Scientist: What surface does this antibody Fv cover on its target, a DUF6318 family protein? Here are the sequences, numbered sequentially along each chain.

Target: MPASAEGPAKNIPVPEMPPAAAANDDVGAARFLEHYFDLMNYTLETYDTKPIERITSRSCLPCGQGFVDPIRFNKQEGNWQVGGKNHVRVTGVNLKETDEALVSFTLEVDAQKIYSAPNKVLESSPAIPAGIHGVAVLKRDSENPPWKLNDINMKVGD

Starting design: VH: EVQLLESGGGLVQPGGSLRLSCAASGFTIRGHDMSWVRQAPGKGLEWVSTISRFSDRIYDAESVKGRFTISRDNSKNTLYLQMNSLRAEDTAVYYCAKSNITYVGFSPSYALDPWGQGTLVTVSS VL: QSALTQPRSVSGSPGQSVTISCTGTRSDLGDNMLVSWYQQHPGKAPKVIIYDDSKRPSGVPDRFSGSKSGNTASLTISGLQAEDEADYYCSALASSDLLFGGGTKVTVL

In silico complex, binder last:
Amino acid sequence: MPASAEGPAKNIPVPEMPPAAAANDDVGAARFLEHYFDLMNYTLETYDTKPIERITSRSCLPCGQGFVDPIRFNKQEGNWQVGGKNHVRVTGVNLKETDEALVSFTLEVDAQKIYSAPNKVLESSPAIPAGIHGVAVLKRDSENPPWKLNDINMKVGD
Amino acid sequence: EVQLLESGGGLVQPGGSLRLSCAASGFTIRGHDMSWVRQAPGKGLEWVSTISRFSDRIYDAESVKGRFTISRDNSKNTLYLQMNSLRAEDTAVYYCAKSNITYVGFSPSYALDPWGQGTLVTVSS
Amino acid sequence: QSALTQPRSVSGSPGQSVTISCTGTRSDLGDNMLVSWYQQHPGKAPKVIIYDDSKRPSGVPDRFSGSKSGNTASLTISGLQAEDEADYYCSALASSDLLFGGGTKVTVL
Repeated sequence: MPASAEGPAKNIPVPEMPPAAAANDDVGAARFLEHYFDLMNYTLETYDTKPIERITSRSCLPCGQGFVDPIRFNKQEGNWQVGGKNHVRVTGVNLKETDEALVSFTLEVDAQKIYSAPNKVLESSPAIPAGIHGVAVLKRDSENPPWKLNDINMKVGD
Repeated sequence: EVQLLESGGGLVQPGGSLRLSCAASGFTIRGHDMSWVRQAPGKGLEWVSTISRFSDRIYDAESVKGRFTISRDNSKNTLYLQMNSLRAEDTAVYYCAKSNITYVGFSPSYALDPWGQGTLVTVSS
Repeated sequence: QSALTQPRSVSGSPGQSVTISCTGTRSDLGDNMLVSWYQQHPGKAPKVIIYDDSKRPSGVPDRFSGSKSGNTASLTISGLQAEDEADYYCSALASSDLLFGGGTKVTVL
């Protein structure tokens, strides 16, 4: 049941990582970033940060300070979100080292509202239908081949 | 009304240790990332360390990594900085500050406000 | 050797405008990065006067304005007054570090 003005989401399945996202090549890096944004959309709808934290490096400051911790705080306050879905498009991959990829992307973001109680809007943000460009830094341990998001840089939202 | 007050500075010999405290009033630190910033005499501002609101992410400047440990006690509304293996170049006024971070999508808005008044640490033989 | 470069000093007469630049690399101060500016009078704690590149906290006079273009942020003080004589620092959150510029002393002639 999706999130709505009446209440938070319930029974939303966790997106599964496609097998191709594990490959140490440009296709694998691109599929991983697409999956990362699927998990981000899941996290925004459910405020369940556990799945995305497992594929996020602890050194990713924008990830922790900018996304995970604000969500954890909103959940603690009893808030929930409707909308804000990210629509990513990978525009390029640069395999820098055997364990590092730079993935360029564009992003569109749906309008969103954060609720503090049924029909009580705490915050609204308009859609961003174009104009967001970013680069993600993916790293992998050669002993633990799955990618993790190590850094992300994109235009600040309005 | 909203205030941060540092204490625990003083004179210490090289290799010594010192523990700084920063007491908050007018707000609870529980919901905020907190930082230490220092300023050597006649010099500019230098970030030292940041602790996340849930204490599970800690970031240190390279110059202090392994020697300084930031911590917090939300029940006492207090931030700490344990400084070990002190060196002459650690001589500075140490400020605590609240990290104002807001989230819209991925892009944090980030500013330090308020700042405390500072506490002087002098490392001298 | 600050990651963010500021001029050491700027000066102006009362009523004039001065502009302080803050330049970094693309990774430190590119289009996606937000800049804050801090004012510090001698012997006092810093105070934020600009955040999010151009926004003023409550209580900061509108003669302080900020902008950013490319890898350069600018703080402009218009209608310069004696109390504006202070040190000014730019700051940005980059990757894992909170960066400060080296500071600029503003002198009111």

Colleague: It covers a helical stretch from target Leu61 to Glu77, including the charged Asp69 and Arg72, a hydrophobic patch around Phe37, Met40 and Phe67, and a strand from Ile152 to Lys155. All structures and effects here come from computer prediction, not measurement.

Scientist: In the first trial, is heavy-chain Phe54→Trp with Asp56→Asn predicted to bind more strongly?

Colleague: No, it is predicted to bind far more weakly. In the starting CDR-H2, Phe54 rests against target Asp69, Arg72 and Phe73, while Asp56 forms a salt bridge with Arg72. The variant has no reliable placement, so lost charge and added bulk are both only suspects.

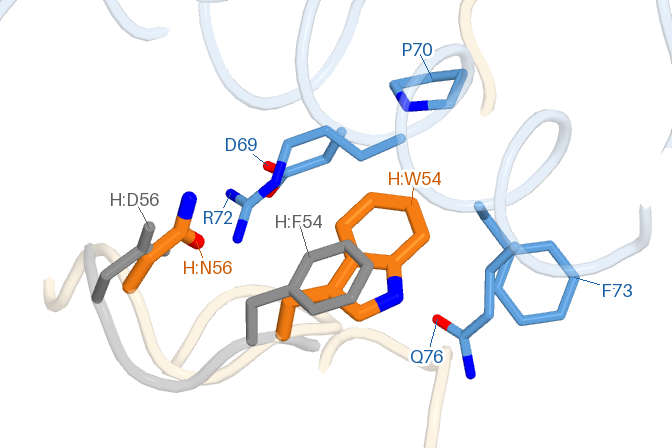
Heavy-chain Phe54→Trp and Asp56→Asn are overlaid on the earlier pose near target Asp69, Arg72 and Phe73, with old side chains gray, new ones orange and target residues blue. Here and below, any dashes link polar atoms that lie close in one sampled model; the text counts only contacts that most of the models share.

Scientist: Is complex formation favoured or disfavoured by heavy-chain Ser52→Gly with Tyr103→Lys?

Colleague: Strongly favoured in the prediction, making this the running best. Position 52 only grazes the target either way. In CDR-H3, Tyr103 lies against target Gly66, Phe67 and Pro70, whereas lysine finds no lasting partner. The binder shifts: heavy-chain Arg57 reaches target Val68, Tyr59 hydrogen-bonds to target Gln65, and Val104 meets target Pro70. Removing the ring may allow a better seating, but neither mutation is tested alone.

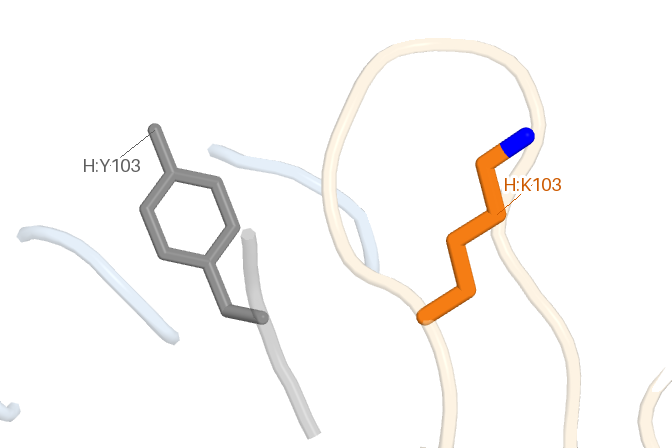
Heavy-chain Tyr103→Lys is shown with the old binder overlaid on the new pose and no target residue near enough to draw.

Scientist: Does heavy-chain Gly31→Lys, with light-chain Asp28→Lys and Ala94→Ile, reduce affinity?

Colleague: No, predicted affinity increases, and all three carry forward. None of the new side chains touches the target consistently, so direct contacts don't explain it. Elsewhere, light-chain Ser96 gains packing and a hydrogen bond with target Leu61, and heavy-chain Ile101 regains contact with target Gln65.

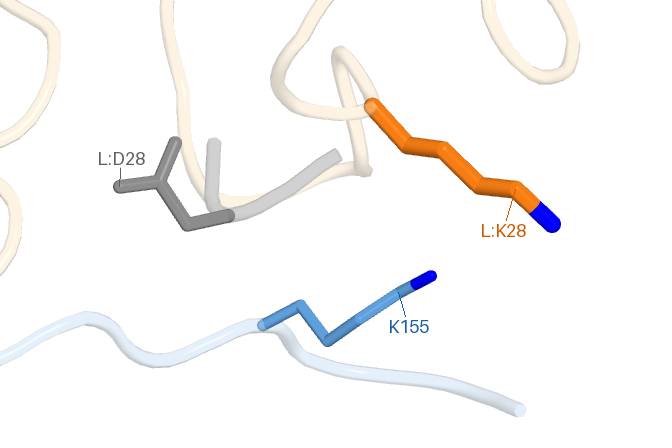
Light-chain Asp28→Lys is shown near target Lys155, with the old binder overlaid on the new pose.

Scientist: What is expected of heavy-chain Arg53→Gly with light-chain Ser96→Lys, relative to the running best?

Colleague: Binding is likely impaired. Arg53 only brushes the target, but Ser96 in CDR-L3 hydrogen-bonds to the backbone of target Ser59 and Leu61. Lysine keeps a bond to Ser59 and reaches target Asp151, yet leaves Leu61. That loss may matter, as may glycine's flexibility.

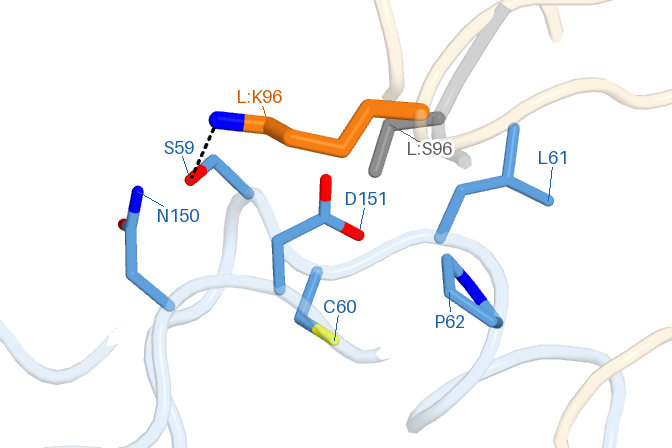
Light-chain Ser96→Lys is shown beside target Ser59, Leu61 and Asp151.

Scientist: Do heavy-chain Arg53→Gln and light-chain Ser96→Leu leave binding increased, decreased or unchanged?

Colleague: Greatly decreased, by prediction. Gln53 settles against target Phe73, but Leu96 merely touches target Ser59, and its side chain cannot replace serine's hydrogen bonds. Heavy-chain Tyr59 also loses its bond to target Gln65. The lost polar contacts plausibly outweigh the new packing.

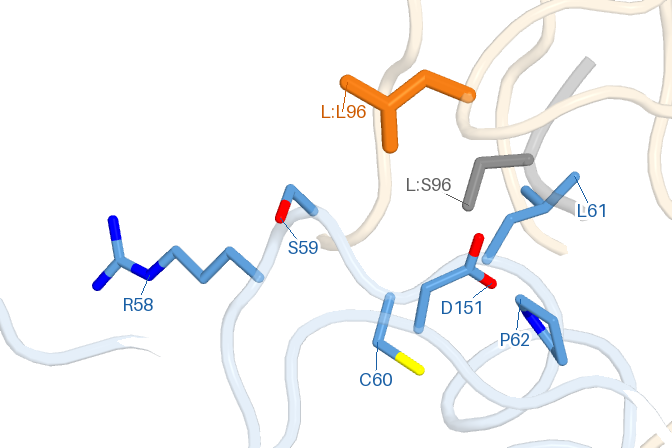
Light-chain Ser96→Leu is shown beside target Ser59, Cys60 and Leu61.

Scientist: Is heavy-chain Phe54→Trp with Phe106→Tyr and Ser107→Leu predicted to bind more strongly?

Colleague: No, the prediction is far weaker binding. Phe106 in CDR-H3 nestles among target Phe37, Met40, Cys63, Phe67, Ile152 and Met154. Tyrosine hydrogen-bonds to target Asn86 but leaves much of that pocket, which may suit a hydroxyl poorly. Trp54 also loses target Phe73, and heavy-chain Leu107 replaces a hydrogen bond to target Met154's backbone with packing. Any of these could contribute.

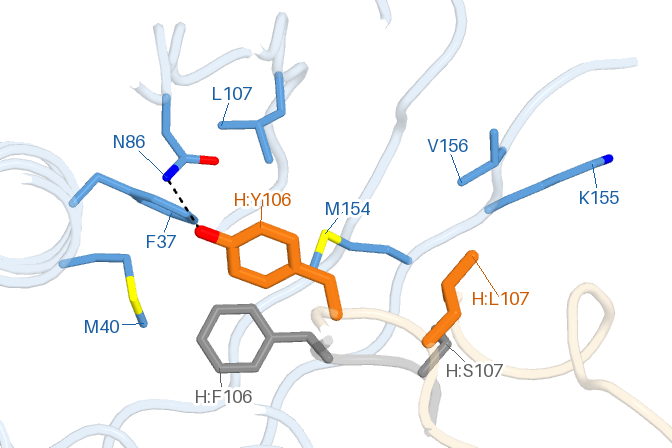
Heavy-chain Phe106→Tyr and Ser107→Leu are shown among target Phe37, Met40, Asn86 and Met154.

Scientist: Do heavy-chain Phe106→Leu and light-chain Ser95→Arg favour or disfavour the complex?

Colleague: Neither; predicted formation is about the same, and the running best stays. Leucine keeps the pocket contacts except target Phe67, suggesting that nonpolar character matters more than an aromatic ring. Arg95 leans on target Asp151, which serine only skims, with no net gain.

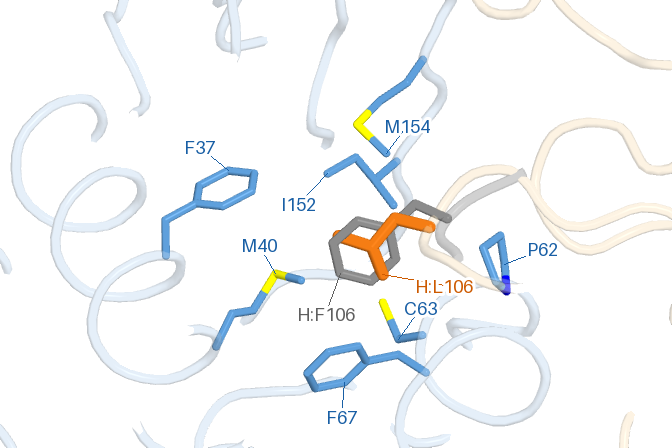
Heavy-chain Phe106→Leu is shown among target Phe37, Met40, Phe67 and Ile152.

Scientist: Does heavy-chain Tyr59→Leu with Val104→Phe reduce affinity?

Colleague: Yes, predicted affinity falls sharply. Leu59 still touches target Ser59 and Leu61, but loses tyrosine's packing and hydrogen bond with target Gln65. Heavy-chain Asp33 loses its bond to Gln65 too. Phe104 meets target Pro70 just as valine does. The weakened hold on Gln65 is a possible cause, though added bulk at 104 could also matter.

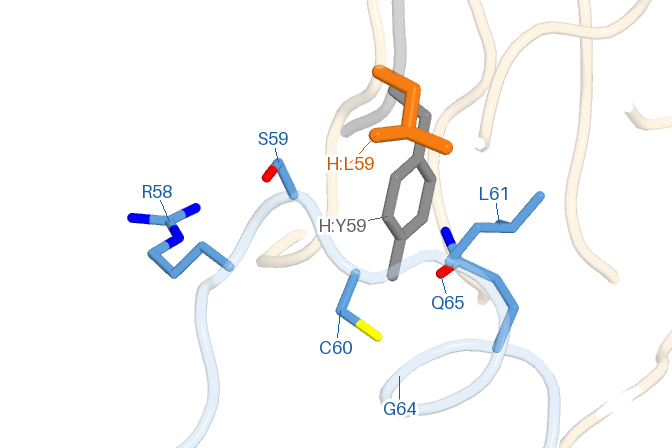
Heavy-chain Tyr59→Leu is shown beside target Ser59, Leu61 and Gln65.

Scientist: How should light-chain Asn32→Tyr with Ser95→Asn compare with the running best?

Colleague: Binding is likely comparable, so neither is kept. Asn32 in CDR-L1 hydrogen-bonds to the backbone of target Met154. Tyrosine instead lies along target Asn153 to Lys155 and bonds to Asn153 through its own backbone, perhaps an even trade. Position 95 still only grazes target Asp151.

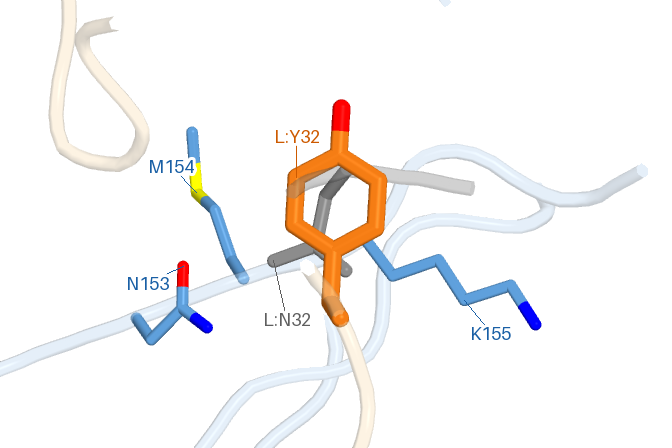
Light-chain Asn32→Tyr is shown along target Asn153, Met154 and Lys155, with the old binder overlaid on the new pose.

Scientist: How would you classify heavy-chain Phe54→Asp with light-chain Asn32→Glu and Ser96→Trp?

Colleague: As a large predicted decrease in binding. Asp54 gives up the ring's contacts with target Asp69, Arg72 and Phe73, and Glu32 loses the bond to target Met154. Trp96 spreads over target Leu61, Pro62, Gln65 and Gly66 without serine's hydrogen bonds. The binder shifts, and heavy-chain Asp56 loses its salt bridge to target Arg72. With so much disturbed, no single cause stands out.

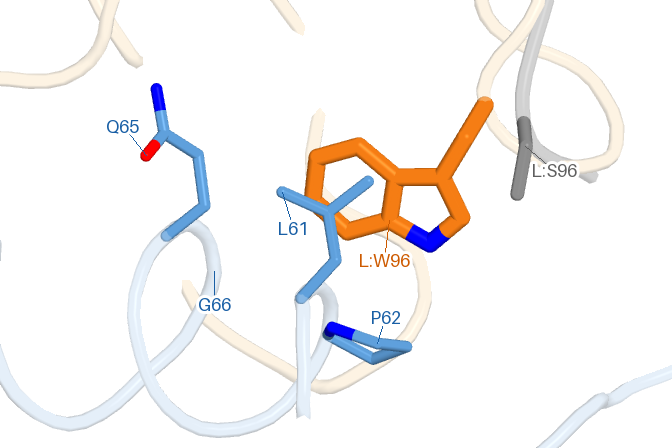
Light-chain Ser96→Trp is shown near target Leu61, Pro62, Gln65 and Gly66, with the old binder overlaid on the new pose.

Scientist: Is heavy-chain Phe106→Leu with light-chain Ser96→Asn predicted to bind more strongly?

Colleague: No, predicted binding is comparable, and the running best holds. Leucine again occupies much of the hydrophobic pocket. Asn96 preserves the hydrogen bonds to the backbone of target Ser59 and Leu61 and adds one to Asn150. A small polar side chain seems able to do serine's job.

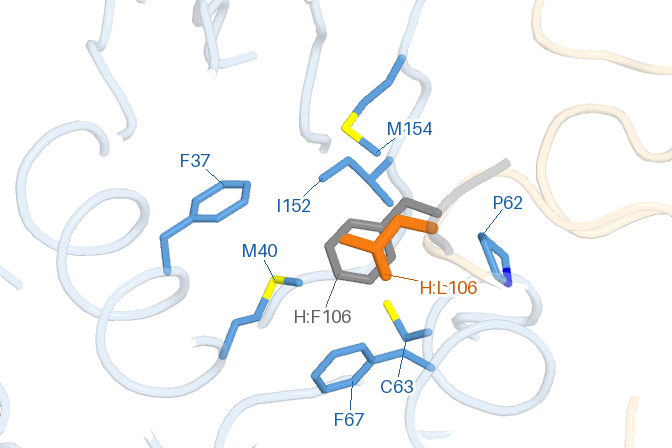
Heavy-chain Phe106→Leu is shown among target Met40, Cys63, Phe67 and Ile152.

Scientist: Is the complex favoured or disfavoured by heavy-chain Asp56→Gln with Arg57→Met?

Colleague: Heavily disfavoured in the prediction. In the running best, Asp56 pairs with target Arg72, and Arg57 with target Glu53 and Asp69. Both replacements are neutral, and the variant cannot be placed with confidence. These salt bridges probably help locate the binder, despite like charges nearby.

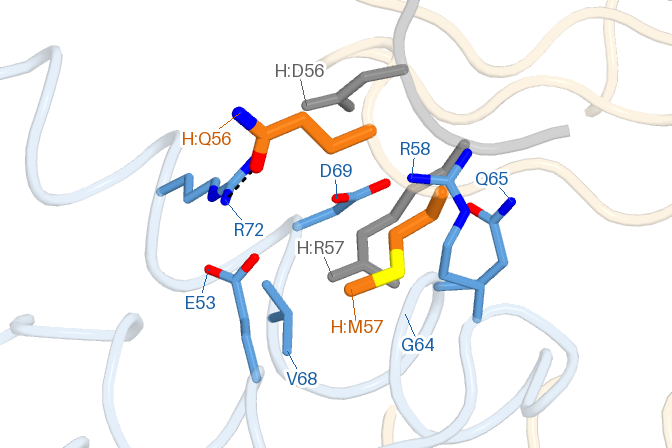
Heavy-chain Asp56→Gln and Arg57→Met are shown near target Glu53, Arg58, Asp69 and Arg72.

Scientist: Does light-chain Ser95→Val with Ser96→Pro reduce affinity?

Colleague: Yes, predicted affinity decreases. Val95 gains contact with target Pro62 and Asp151, but Pro96 loses the hydrogen bonds and scarcely reaches target Leu61. Proline has no hydrogen-bond donor, which may explain the drop. Heavy-chain Tyr59 also lets go of target Gln65.

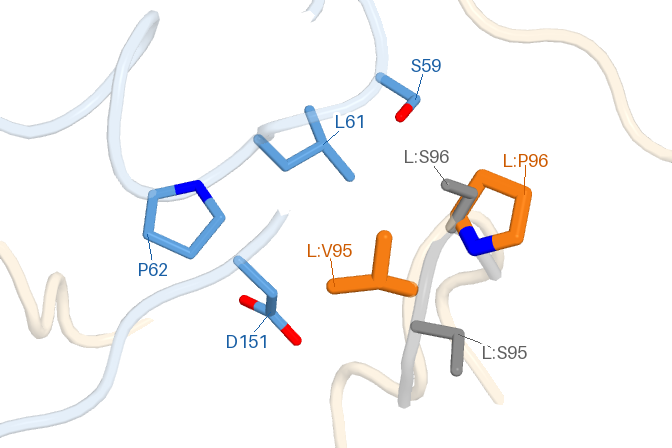
Light-chain Ser95→Val and Ser96→Pro are shown near target Ser59, Leu61, Pro62 and Asp151, with the old binder overlaid on the new pose.

Scientist: What do you expect from heavy-chain Asp56→Trp with light-chain Ser96→Gln?

Colleague: Binding is likely to be severely impaired. Tryptophan removes the charge facing target Arg72, and glutamine may be too long for serine's place beside target Ser59 and Leu61. No dependable pose emerges to check either idea.

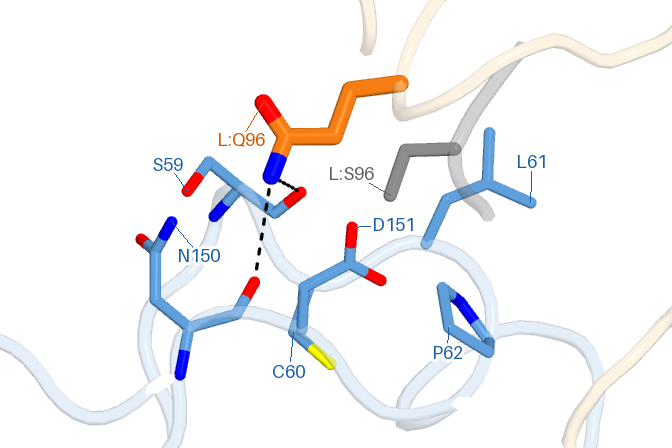
Light-chain Ser96→Gln is shown beside target Ser59, Leu61 and Asp151.

Scientist: With light-chain Leu29→Phe and Met33→Tyr, is binding increased, decreased or unchanged?

Colleague: Increased in the prediction, giving a new running best. Neither original CDR-L1 residue holds a steady contact. Phe29 now lies across target Val135, Val137, Asp151, Ile152 and Asn153, while Tyr33 only brushes Asn153 to Lys155. Covering that partly hydrophobic strand surface is a plausible reason, though the mutations come together. Heavy-chain Arg30 regains a salt bridge with target Glu77, while Tyr59 loses its bond to target Gln65, so that bond appears dispensable.

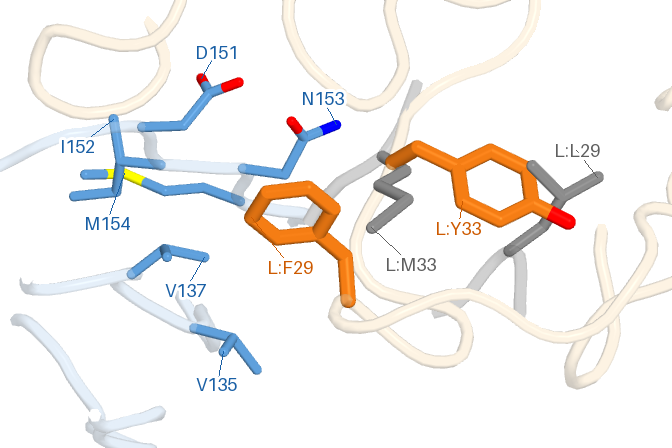
Light-chain Leu29→Phe and Met33→Tyr are shown against target Val135, Val137, Ile152 and Asn153, with the old binder overlaid on the new pose.

Scientist: Is light-chain Asp31→Thr with Leu93→Phe and Ile94→Val predicted to bind more strongly?

Colleague: No, it is expected to bind far more weakly. Thr31 loses aspartate's salt bridge with target Lys155. Phe93 keeps target Leu61 but loses Pro62 and a backbone hydrogen bond to Asn153, and Val94 gives up only a glancing contact. Lost charge pairing and a poorly fitting ring could both contribute.

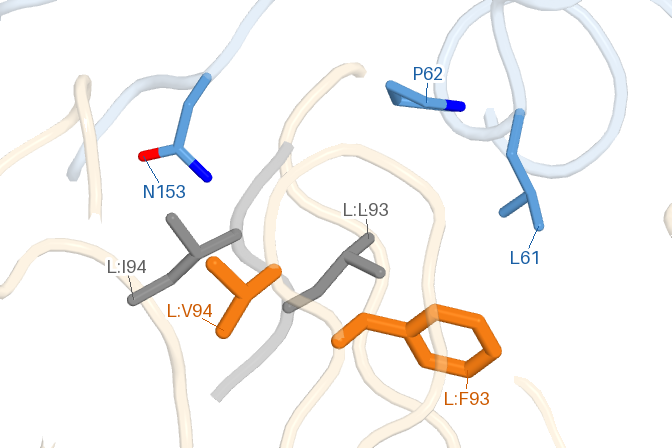
Light-chain Leu93→Phe and Ile94→Val are shown near target Leu61, Pro62 and Asn153.

Scientist: Do heavy-chain Gly105→Pro and Pro108→Leu favour or disfavour the complex?

Colleague: Neither, as modelled, so they are not kept. Position 105 remains at the margin, and Leu108 exchanges proline's contacts with target Pro62 and Gly66 for one with Met154. Heavy-chain Ser107 and light-chain Asn32 lose their packing against Met154, so contacts seem mainly redistributed.

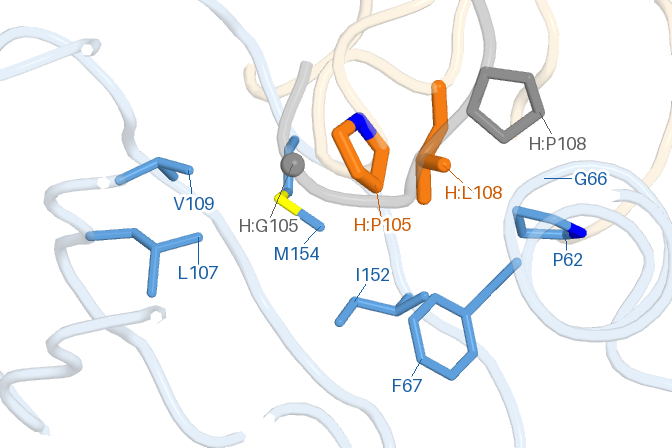
Heavy-chain Gly105→Pro and Pro108→Leu are shown near target Pro62, Gly66 and Met154.

Scientist: Which design is best overall?

Colleague: The one carrying heavy-chain Gly31→Lys, Ser52→Gly and Tyr103→Lys, plus light-chain Asp28→Lys, Leu29→Phe, Met33→Tyr and Ala94→Ile. It is predicted to bind far better than the start, with a confidently modelled interface. All three new lysines find partners here: heavy-chain Lys31 touches target Phe73, heavy-chain Lys103 hydrogen-bonds to target Ser125, and light-chain Lys28 pairs with target Glu100.

Final design: VH: EVQLLESGGGLVQPGGSLRLSCAASGFTIRKHDMSWVRQAPGKGLEWVSTIGRFSDRIYDAESVKGRFTISRDNSKNTLYLQMNSLRAEDTAVYYCAKSNITKVGFSPSYALDPWGQGTLVTVSS VL: QSALTQPRSVSGSPGQSVTISCTGTRSKFGDNYLVSWYQQHPGKAPKVIIYDDSKRPSGVPDRFSGSKSGNTASLTISGLQAEDEADYYCSALISSDLLFGGGTKVTVL

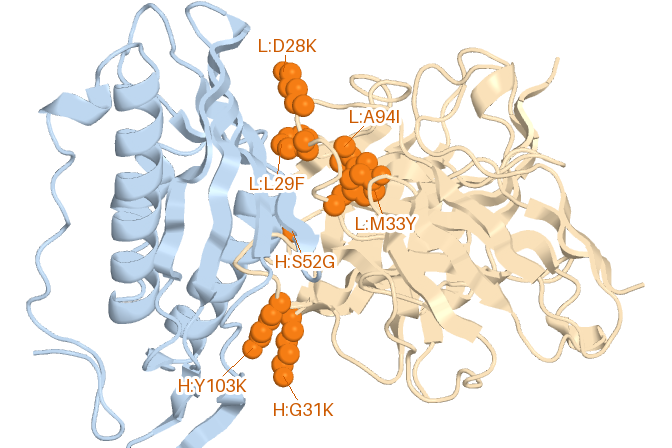
The whole final complex is shown with the target pale blue, the binder pale orange and side chains that differ from the start as orange spheres.

Scientist: So what does this target want from a binder?

Colleague: The mutations come in groups, so each preference is an inference. On the heavy chain, the predictions favour Asp56 and Arg57 opposite target Arg72, Glu53 and Asp69, Phe54 against target Phe73, and Tyr59 beside target Leu61 and Gln65. Position 106 suits phenylalanine or leucine in the hydrophobic pocket, while 103 need not be aromatic.

On the light chain, they favour Phe29 over target Val135 and Val137, Asp31 facing target Lys155, Leu93 against target Leu61 and Pro62, and serine or asparagine at 96 to hydrogen-bond to the target's backbone.

They argue against neutralising heavy-chain 56 and 57, putting tryptophan or aspartate at heavy-chain 54 or tyrosine at heavy-chain 106, and placing long, bulky or nonpolar residues at light-chain 96.